# Tuning a minibinder against a Rhodocyclales hydrolase

Target, a hydrolase from Rhodocyclales: MILFLDFDGVLHPETPLSTRVDFQHLPLLWRILREVPEVEVVFTTSWRKSHTLAELIALVTQDGGEYFLPRFIGMTPAVDKASREQRDLGHRREECLLWIEANRSRFPFWKKDIPWIALDDIAYWYGLPCFQLHMTDSKTGLTESDVESIIKKLKAMR

Starting binder, 65 residues: GLSPFERIVRRFQERQPDPEVVAKLAESLKGSSDEELEEWLNSEAFRRFLRFIGDPERFNRILER

Predicted starting complex, target first:
Amino acid sequence: MILFLDFDGVLHPETPLSTRVDFQHLPLLWRILREVPEVEVVFTTSWRKSHTLAELIALVTQDGGEYFLPRFIGMTPAVDKASREQRDLGHRREECLLWIEANRSRFPFWKKDIPWIALDDIAYWYGLPCFQLHMTDSKTGLTESDVESIIKKLKAMR
Amino acid sequence: GLSPFERIVRRFQERQPDPEVVAKLAESLKGSSDEELEEWLNSEAFRRFLRFIGDPERFNRILER
Repeated sequence: MILFLDFDGVLHPETPLSTRVDFQHLPLLWRILREVPEVEVVFTTSWRKSHTLAELIALVTQDGGEYFLPRFIGMTPAVDKASREQRDLGHRREECLLWIEANRSRFPFWKKDIPWIALDDIAYWYGLPCFQLHMTDSKTGLTESDVESIIKKLKAMR
Repeated sequence: GLSPFERIVRRFQERQPDPEVVAKLAESLKGSSDEELEEWLNSEAFRRFLRFIGDPERFNRILER
């Protein structure tokens, strides 16, 4: 099953750079990956536009997360928002679905629908409604309560 | 009574004063069943979405890009 992962507002709060501790919530991400070992991660973050996949993986495994290196398997394509009628509405959901279709052969266990969730603080980018979205609070990023809910949802998808 | 679609649109109108934005949001709902819209209407995701569209500083930044 797939976890689509944003950074800003998820792995750290969406606050001014002068007060932001980037990736402070990595231990919470790693707890999800430890508790649900079949989950594989695909990056949706805007950081994918300025970093290679290897660089993104290094960022999310820094300071003790090297055990989880094999769990990070790609990043979504960037859709051309200017060509879309709604521009921003649902664009990140479209990117997730494009990745799934392009990579379906990597998940032969799932014959029909590949289970997925997305972690993001902005629901507008996932269209309406999107039940696969777990929305974080931009002001905090991931919390212990989020982690408990995410693990429960992932285990229900098994 | 009002359908789940109509109830959601009223909730948008309470938070977002621009009728063109509300119309675009309403259009995005038309692919969903009444059961799906009812489930979403009662969700935390919906409550957070309403807060987002009612915050002009954050919402307008998304539209500018």

The binder's helices lie across a largely hydrophobic target surface formed by I122, A123, Y124, W125, L128, P129, F131 and M135, with Q86, R87 and S138 nearby. Nothing here was assayed: every structure and every effect on binding is a model's prediction. Each variant makes replacements in the incumbent, the best binder so far, and is compared with it.

## 1. E39->R

Q: Binder E39, in helix 3, rests against target F131. Would E39->R disrupt binding?

A: No, predicted binding looks undisturbed, and the incumbent stays. R39 also rests on F131, probably because either side chain can offer the ring a hydrocarbon stem, whatever its charge.

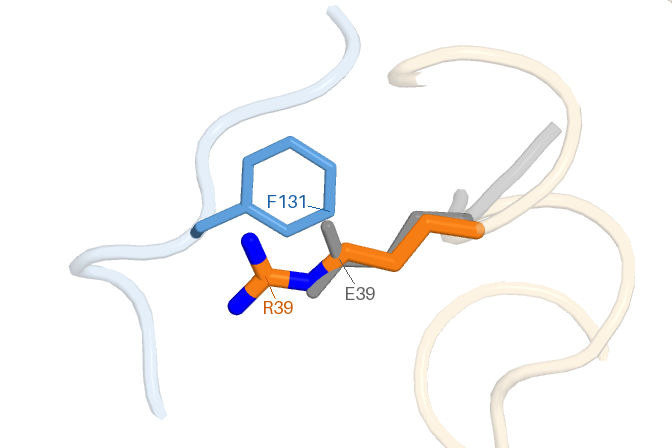
E39->R beside target F131, with the old side chain gray, the new one orange and target residues blue. Throughout, dashed lines are the polar contacts of just the one model drawn; the description keeps to bonds found in a majority of the models.

## 2. W40->Y

Q: Binder W40, in helix 3, covers target L128, P129 and F131. Is W40->Y a neutral change?

A: No, it is predicted to be detrimental, and no reliable bound arrangement emerges. The smaller ring may cover less of this patch, a loss the rest of the current interface perhaps cannot absorb.

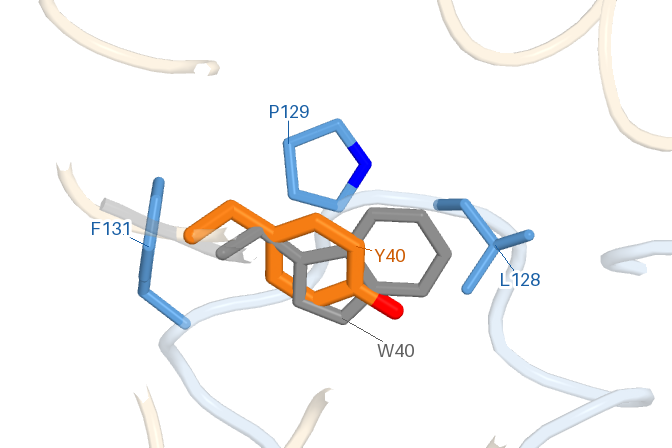
W40->Y with target L128, P129 and F131.

## 3. R65->K

Q: The binder's last residue, R65, hydrogen-bonds through its backbone to target R87. Would R65->K bind better or worse than the incumbent?

A: Worse, by prediction, with the binder's placement left uncertain. Lysine keeps both the backbone and the positive charge, so the original contact does not explain this.

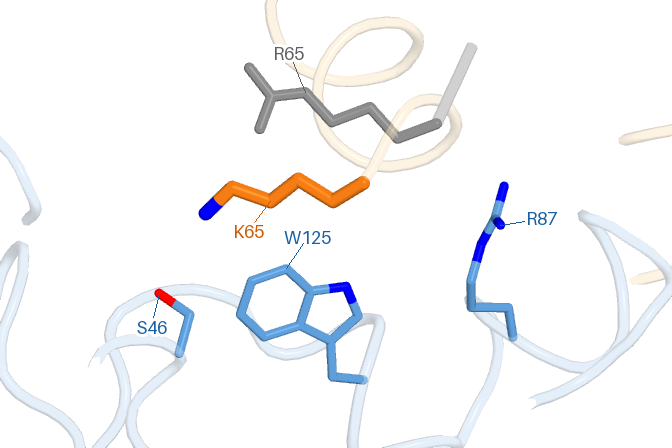
R65->K with target S46, R87 and W125.

## 4. S28->N + W40->Y

Q: Binder S28, in helix 2, grazes target L89 and L128, while W40 covers target L128, P129 and F131. Would S28->N + W40->Y make a stronger or weaker candidate?

A: Weaker, the model suggests, and it finds no dependable pose. W40->Y alone already hurts this incumbent, so all we learn about N28 is that it offers no rescue.

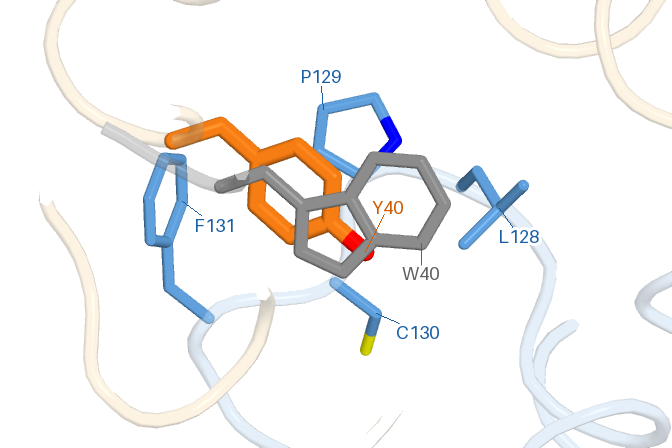
W40->Y with target L128, P129, C130 and F131.

## 5. L25->T + E36->A + L37->A + E64->L

Q: Binder L25 meets target Y124 and L128, E36 meets target F131, L37 meets target P129, and E64 brushes target R87. How would you characterise the outcome of L25->T + E36->A + L37->A + E64->L?

A: Predicted binding is impaired, and the complex cannot be placed with confidence. Shortening three packing side chains plausibly strips away hydrophobic contact, though no single replacement can be blamed.

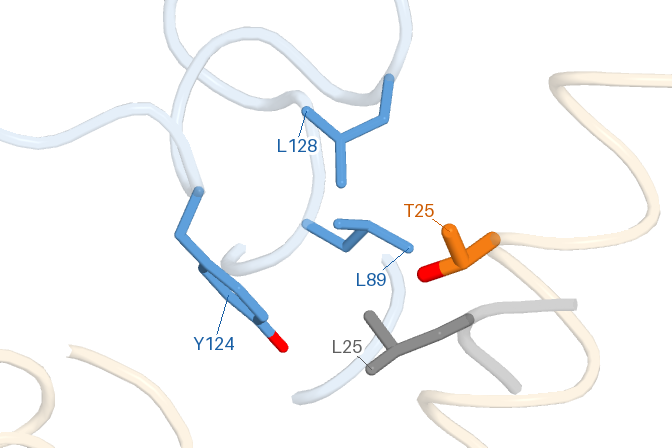
L25->T with target L89, Y124 and L128.

## 6. L29->Q + F49->W + R58->K + R65->H

Q: Binder L29 touches target L128, and F49 sits on target A123, Y124 and L128. Binder R58 and R65 hydrogen-bond to target S138 and R87, respectively. Does L29->Q + F49->W + R58->K + R65->H weaken or strengthen the association?

A: It weakens the modelled association, leaving no trustworthy pose. A polar amide and a bulkier ring may both fit poorly around target L128, but the four effects cannot be separated.

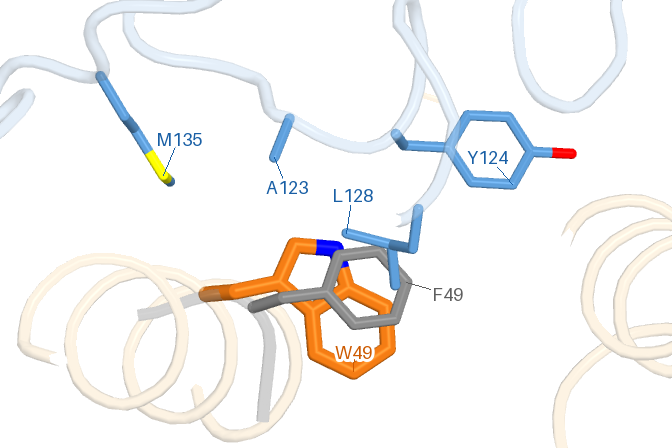
F49->W with target A123, Y124, L128 and M135.

## 7. R11->E + E39->A + W40->F + F52->I

Q: Binder R11 has no lasting target contact. E39 touches target F131, W40 covers target L128, P129 and F131, and F52 lies against target I122 and Y124. Would R11->E + E39->A + W40->F + F52->I disrupt binding?

A: Yes, binding is predicted to suffer, and the docking becomes uncertain. Three contacting side chains shrink together, which may leave too little packing, although the culprit is unknown.

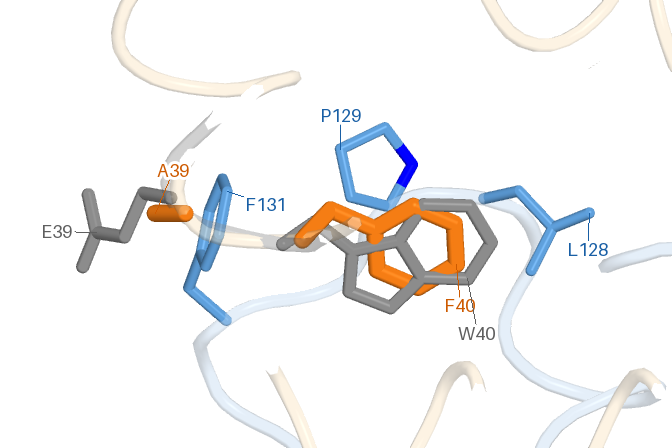
W40->F and E39->A with target L128, P129 and F131.

## 8. S28->A

Q: Binder S28 only skims target L89 and L128. Is S28->A neutral?

A: Yes, neutral in the prediction, so the incumbent stays. A28 nestles against both leucines, and the binder shifts. Binder E57 gains a salt bridge to target K139, while binder L25, E36 and F59 each lose a packing contact. Gains and losses seem to cancel.

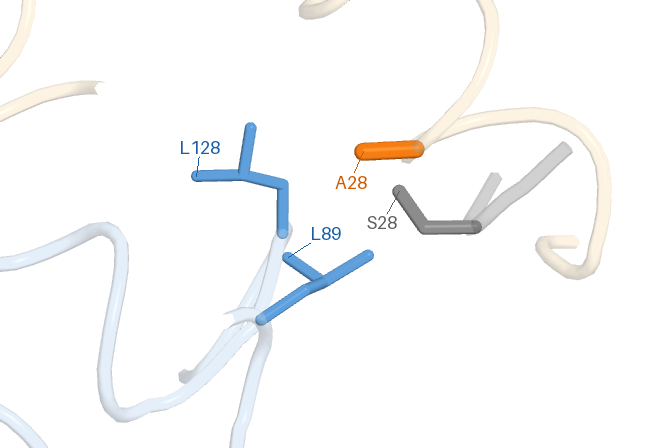
S28->A with target L89 and L128.

## 9. A45->N

Q: Binder A45, in helix 4, lies just within reach of target M135. Would A45->N bind better or worse than the incumbent?

A: Better, by prediction, and it becomes the incumbent. N45 packs against M135 and hydrogen-bonds to the backbone of target L133 and M135. Binder R51 also gains a salt bridge to target D137. An amide can both donate and accept hydrogen bonds, which probably suits this exposed strand as a methyl group cannot.

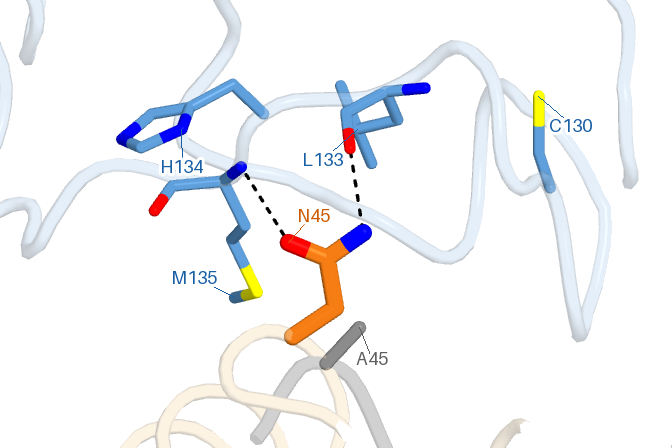
A45->N with target C130, L133, H134 and M135.

## 10. R48->E

Q: Binder R48, in helix 4, lies against target M135, hydrogen-bonds to its backbone and forms a salt bridge with target D146. Would R48->E make a stronger or weaker candidate?

A: Much weaker, the model suggests. E48 keeps only the M135 packing, and the binder shifts. Binder N45 loses its bond to M135, and R51 its bridge to target D137. A negative charge near two target aspartates probably unsettles this whole polar network.

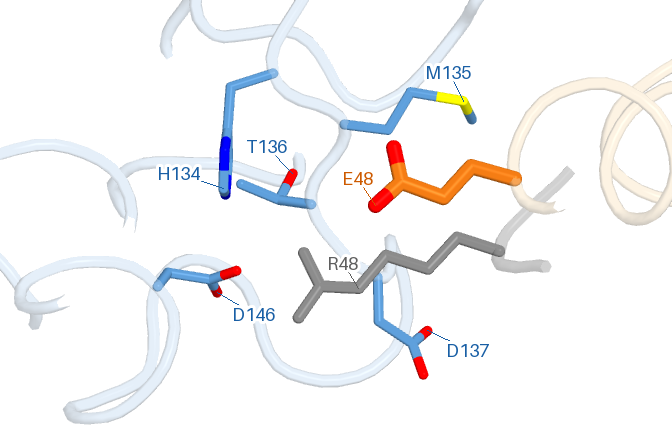
R48->E with target H134, M135, T136, D137 and D146.

## 11. L25->F + R48->E

Q: Binder L25, in helix 2, touches target Y124 and L128, while R48 engages target M135 and D146. How would you characterise the outcome of L25->F + R48->E?

A: Predicted binding is impaired. F25 keeps leucine's partners, and E48 pairs with target K153 instead. The N45 bond to target M135 and the R51 bridge to target D137 vanish again, so the new pairing apparently cannot replace arginine's network.

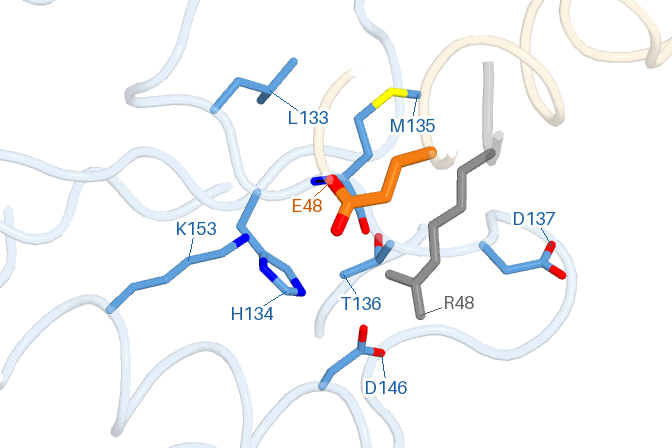
R48->E with target residues L133 to D137, D146 and K153.

## 12. D55->L

Q: Binder D55, in the loop before helix 5, makes no steady contact with the target. Does D55->L weaken or strengthen the association?

A: Neither, as modelled, and the incumbent stays. Binder R58 picks up contact with target E14, but L55 finds no lasting partner, so its hydrophobic surface presumably goes unused.

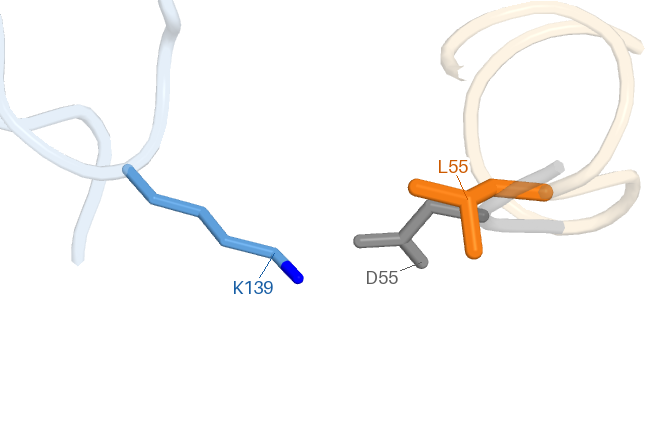
D55->L with target K139.

## 13. E39->R + R58->H

Q: Binder E39 rests on target F131, and R58, in helix 5, now only brushes target S138. Would E39->R + R58->H disrupt binding?

A: No, it enhances predicted binding, and both replacements carry forward. R39 stays on F131, while H58 lightly touches target E14, S138 and K139. The earlier neutrality of E39->R points toward histidine, perhaps for easing repulsion from K139. That test used a different incumbent, however, and such faint contacts settle little.

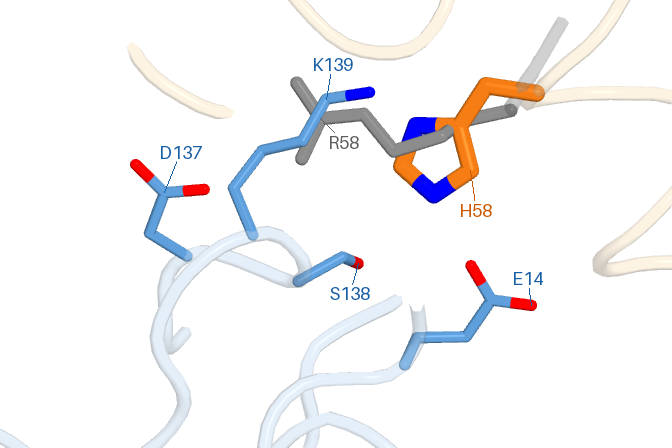
R58->H with target E14, D137, S138 and K139.

## 14. N45->A

Q: Binder N45 touches target M135 and hydrogen-bonds to the backbone of target L133 and M135. Is N45->A neutral?

A: No, it is predicted to be severely detrimental. A45 hardly reaches M135, both hydrogen bonds disappear, and binder R48 loses contact with target T136. This reversal supports the inference that the amide anchors helix 4 to the strand.

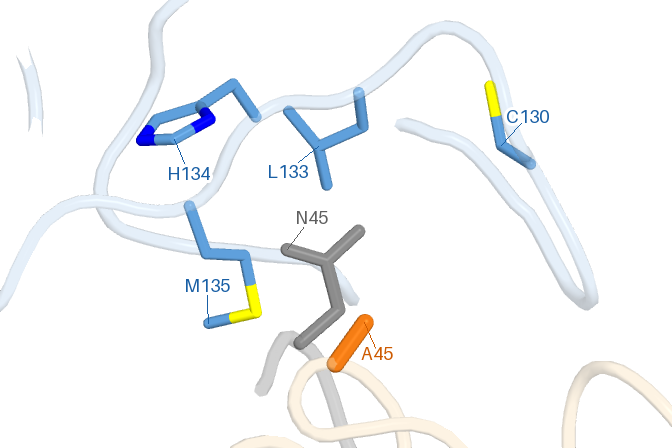
N45->A with target C130, L133, H134 and M135.

## 15. L63->D

Q: Binder L63, in helix 5, makes glancing contact with target R84 and W125. Would L63->D bind better or worse than the incumbent?

A: Better, by prediction, and it becomes the incumbent. D63 sits near the like-charged target D88, which does not explain a gain. The benefit may be indirect: binder F49 and F52 now reach target M135, and H58 hydrogen-bonds to the backbone of target E14.

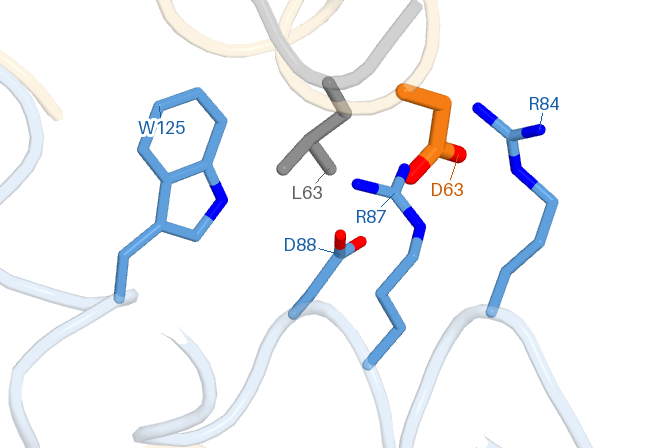
L63->D with target R84, R87, D88 and W125.

## 16. R39->E + W40->Y + H58->R + D63->Q

Q: Binder R39 touches target F131, and W40 covers target L128, P129 and F131. H58 hydrogen-bonds to target E14's backbone and touches target S138 and K139, while D63 lies near target D88. Would R39->E + W40->Y + H58->R + D63->Q make a stronger or weaker candidate?

A: Stronger, the model suggests, and all four replacements are kept. E39 holds F131, and Y40 holds P129 and F131, while binder F12 now meets target L128. R58 forms a salt bridge with E14 despite lying near K139. Q63 removes the like-charge pairing and makes two hydrogen bonds with target R87, and binder K24 bridges to D88.

No replacement earns the credit alone. Tyrosine at 40 hurt the starting design, so its acceptance here probably depends on support elsewhere.

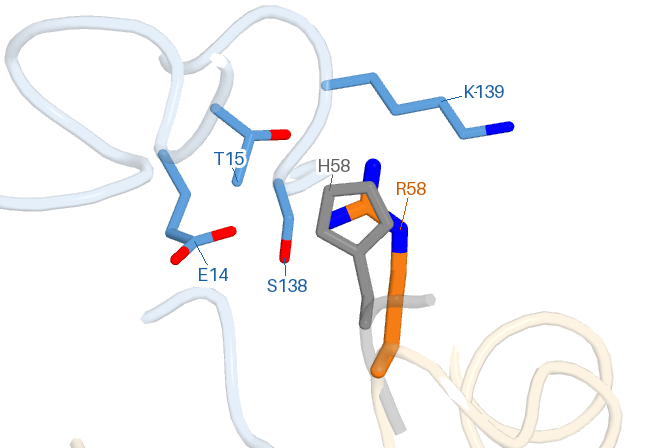
H58->R with target E14, T15, S138 and K139.

## The resulting design

Variant 16 is the overall best: GLSPFERIVRRFQERQPDPEVVAKLAESLKGSSDEELEEYLNSENFRRFLRFIGDPERFNRIQER

Its net replacements are W40->Y + A45->N + L63->Q. It is predicted to bind far better than the starting design, with a confidently modelled interface.

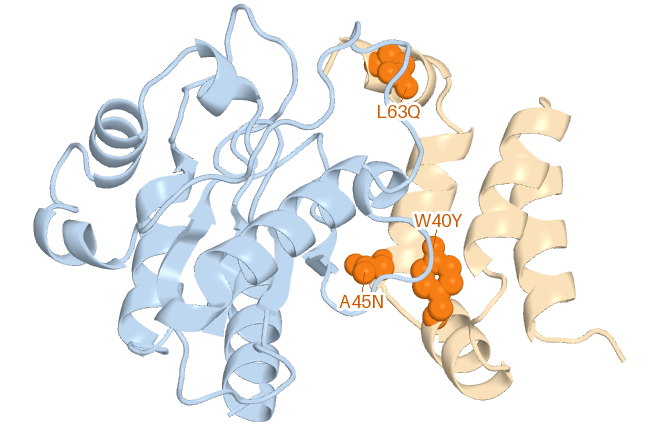
The whole final complex, with the target pale blue, the binder pale orange and side chains that differ from the start as orange spheres.

## What this target wants from a binder

The predictions most clearly favor two polar anchors on binder helix 4: asparagine at 45, bonding to the backbone of target L133 and M135, and arginine at 48, reaching target M135 and D146. Avoid alanine at 45 and glutamate at 48.

They also favor broad hydrophobic cover. Binder L25, L29, F49, F52, F59 and I62 spread over target I122 to W125, L128 and M135, with an aromatic ring at 40 on target P129 and F131. This evidence comes mostly from contacts and combined replacements, which argue against trimming several packing residues at once. Tyrosine at 40 works only in some contexts.

At the edge, the best model uses a polar residue at 63, with glutamine bonding to target R87, and keeps arginine at 65, where lysine fared worse. Position 58 accepts arginine or histidine depending on context, 39 tolerates either charge, and leucine at 55 brings no predicted benefit.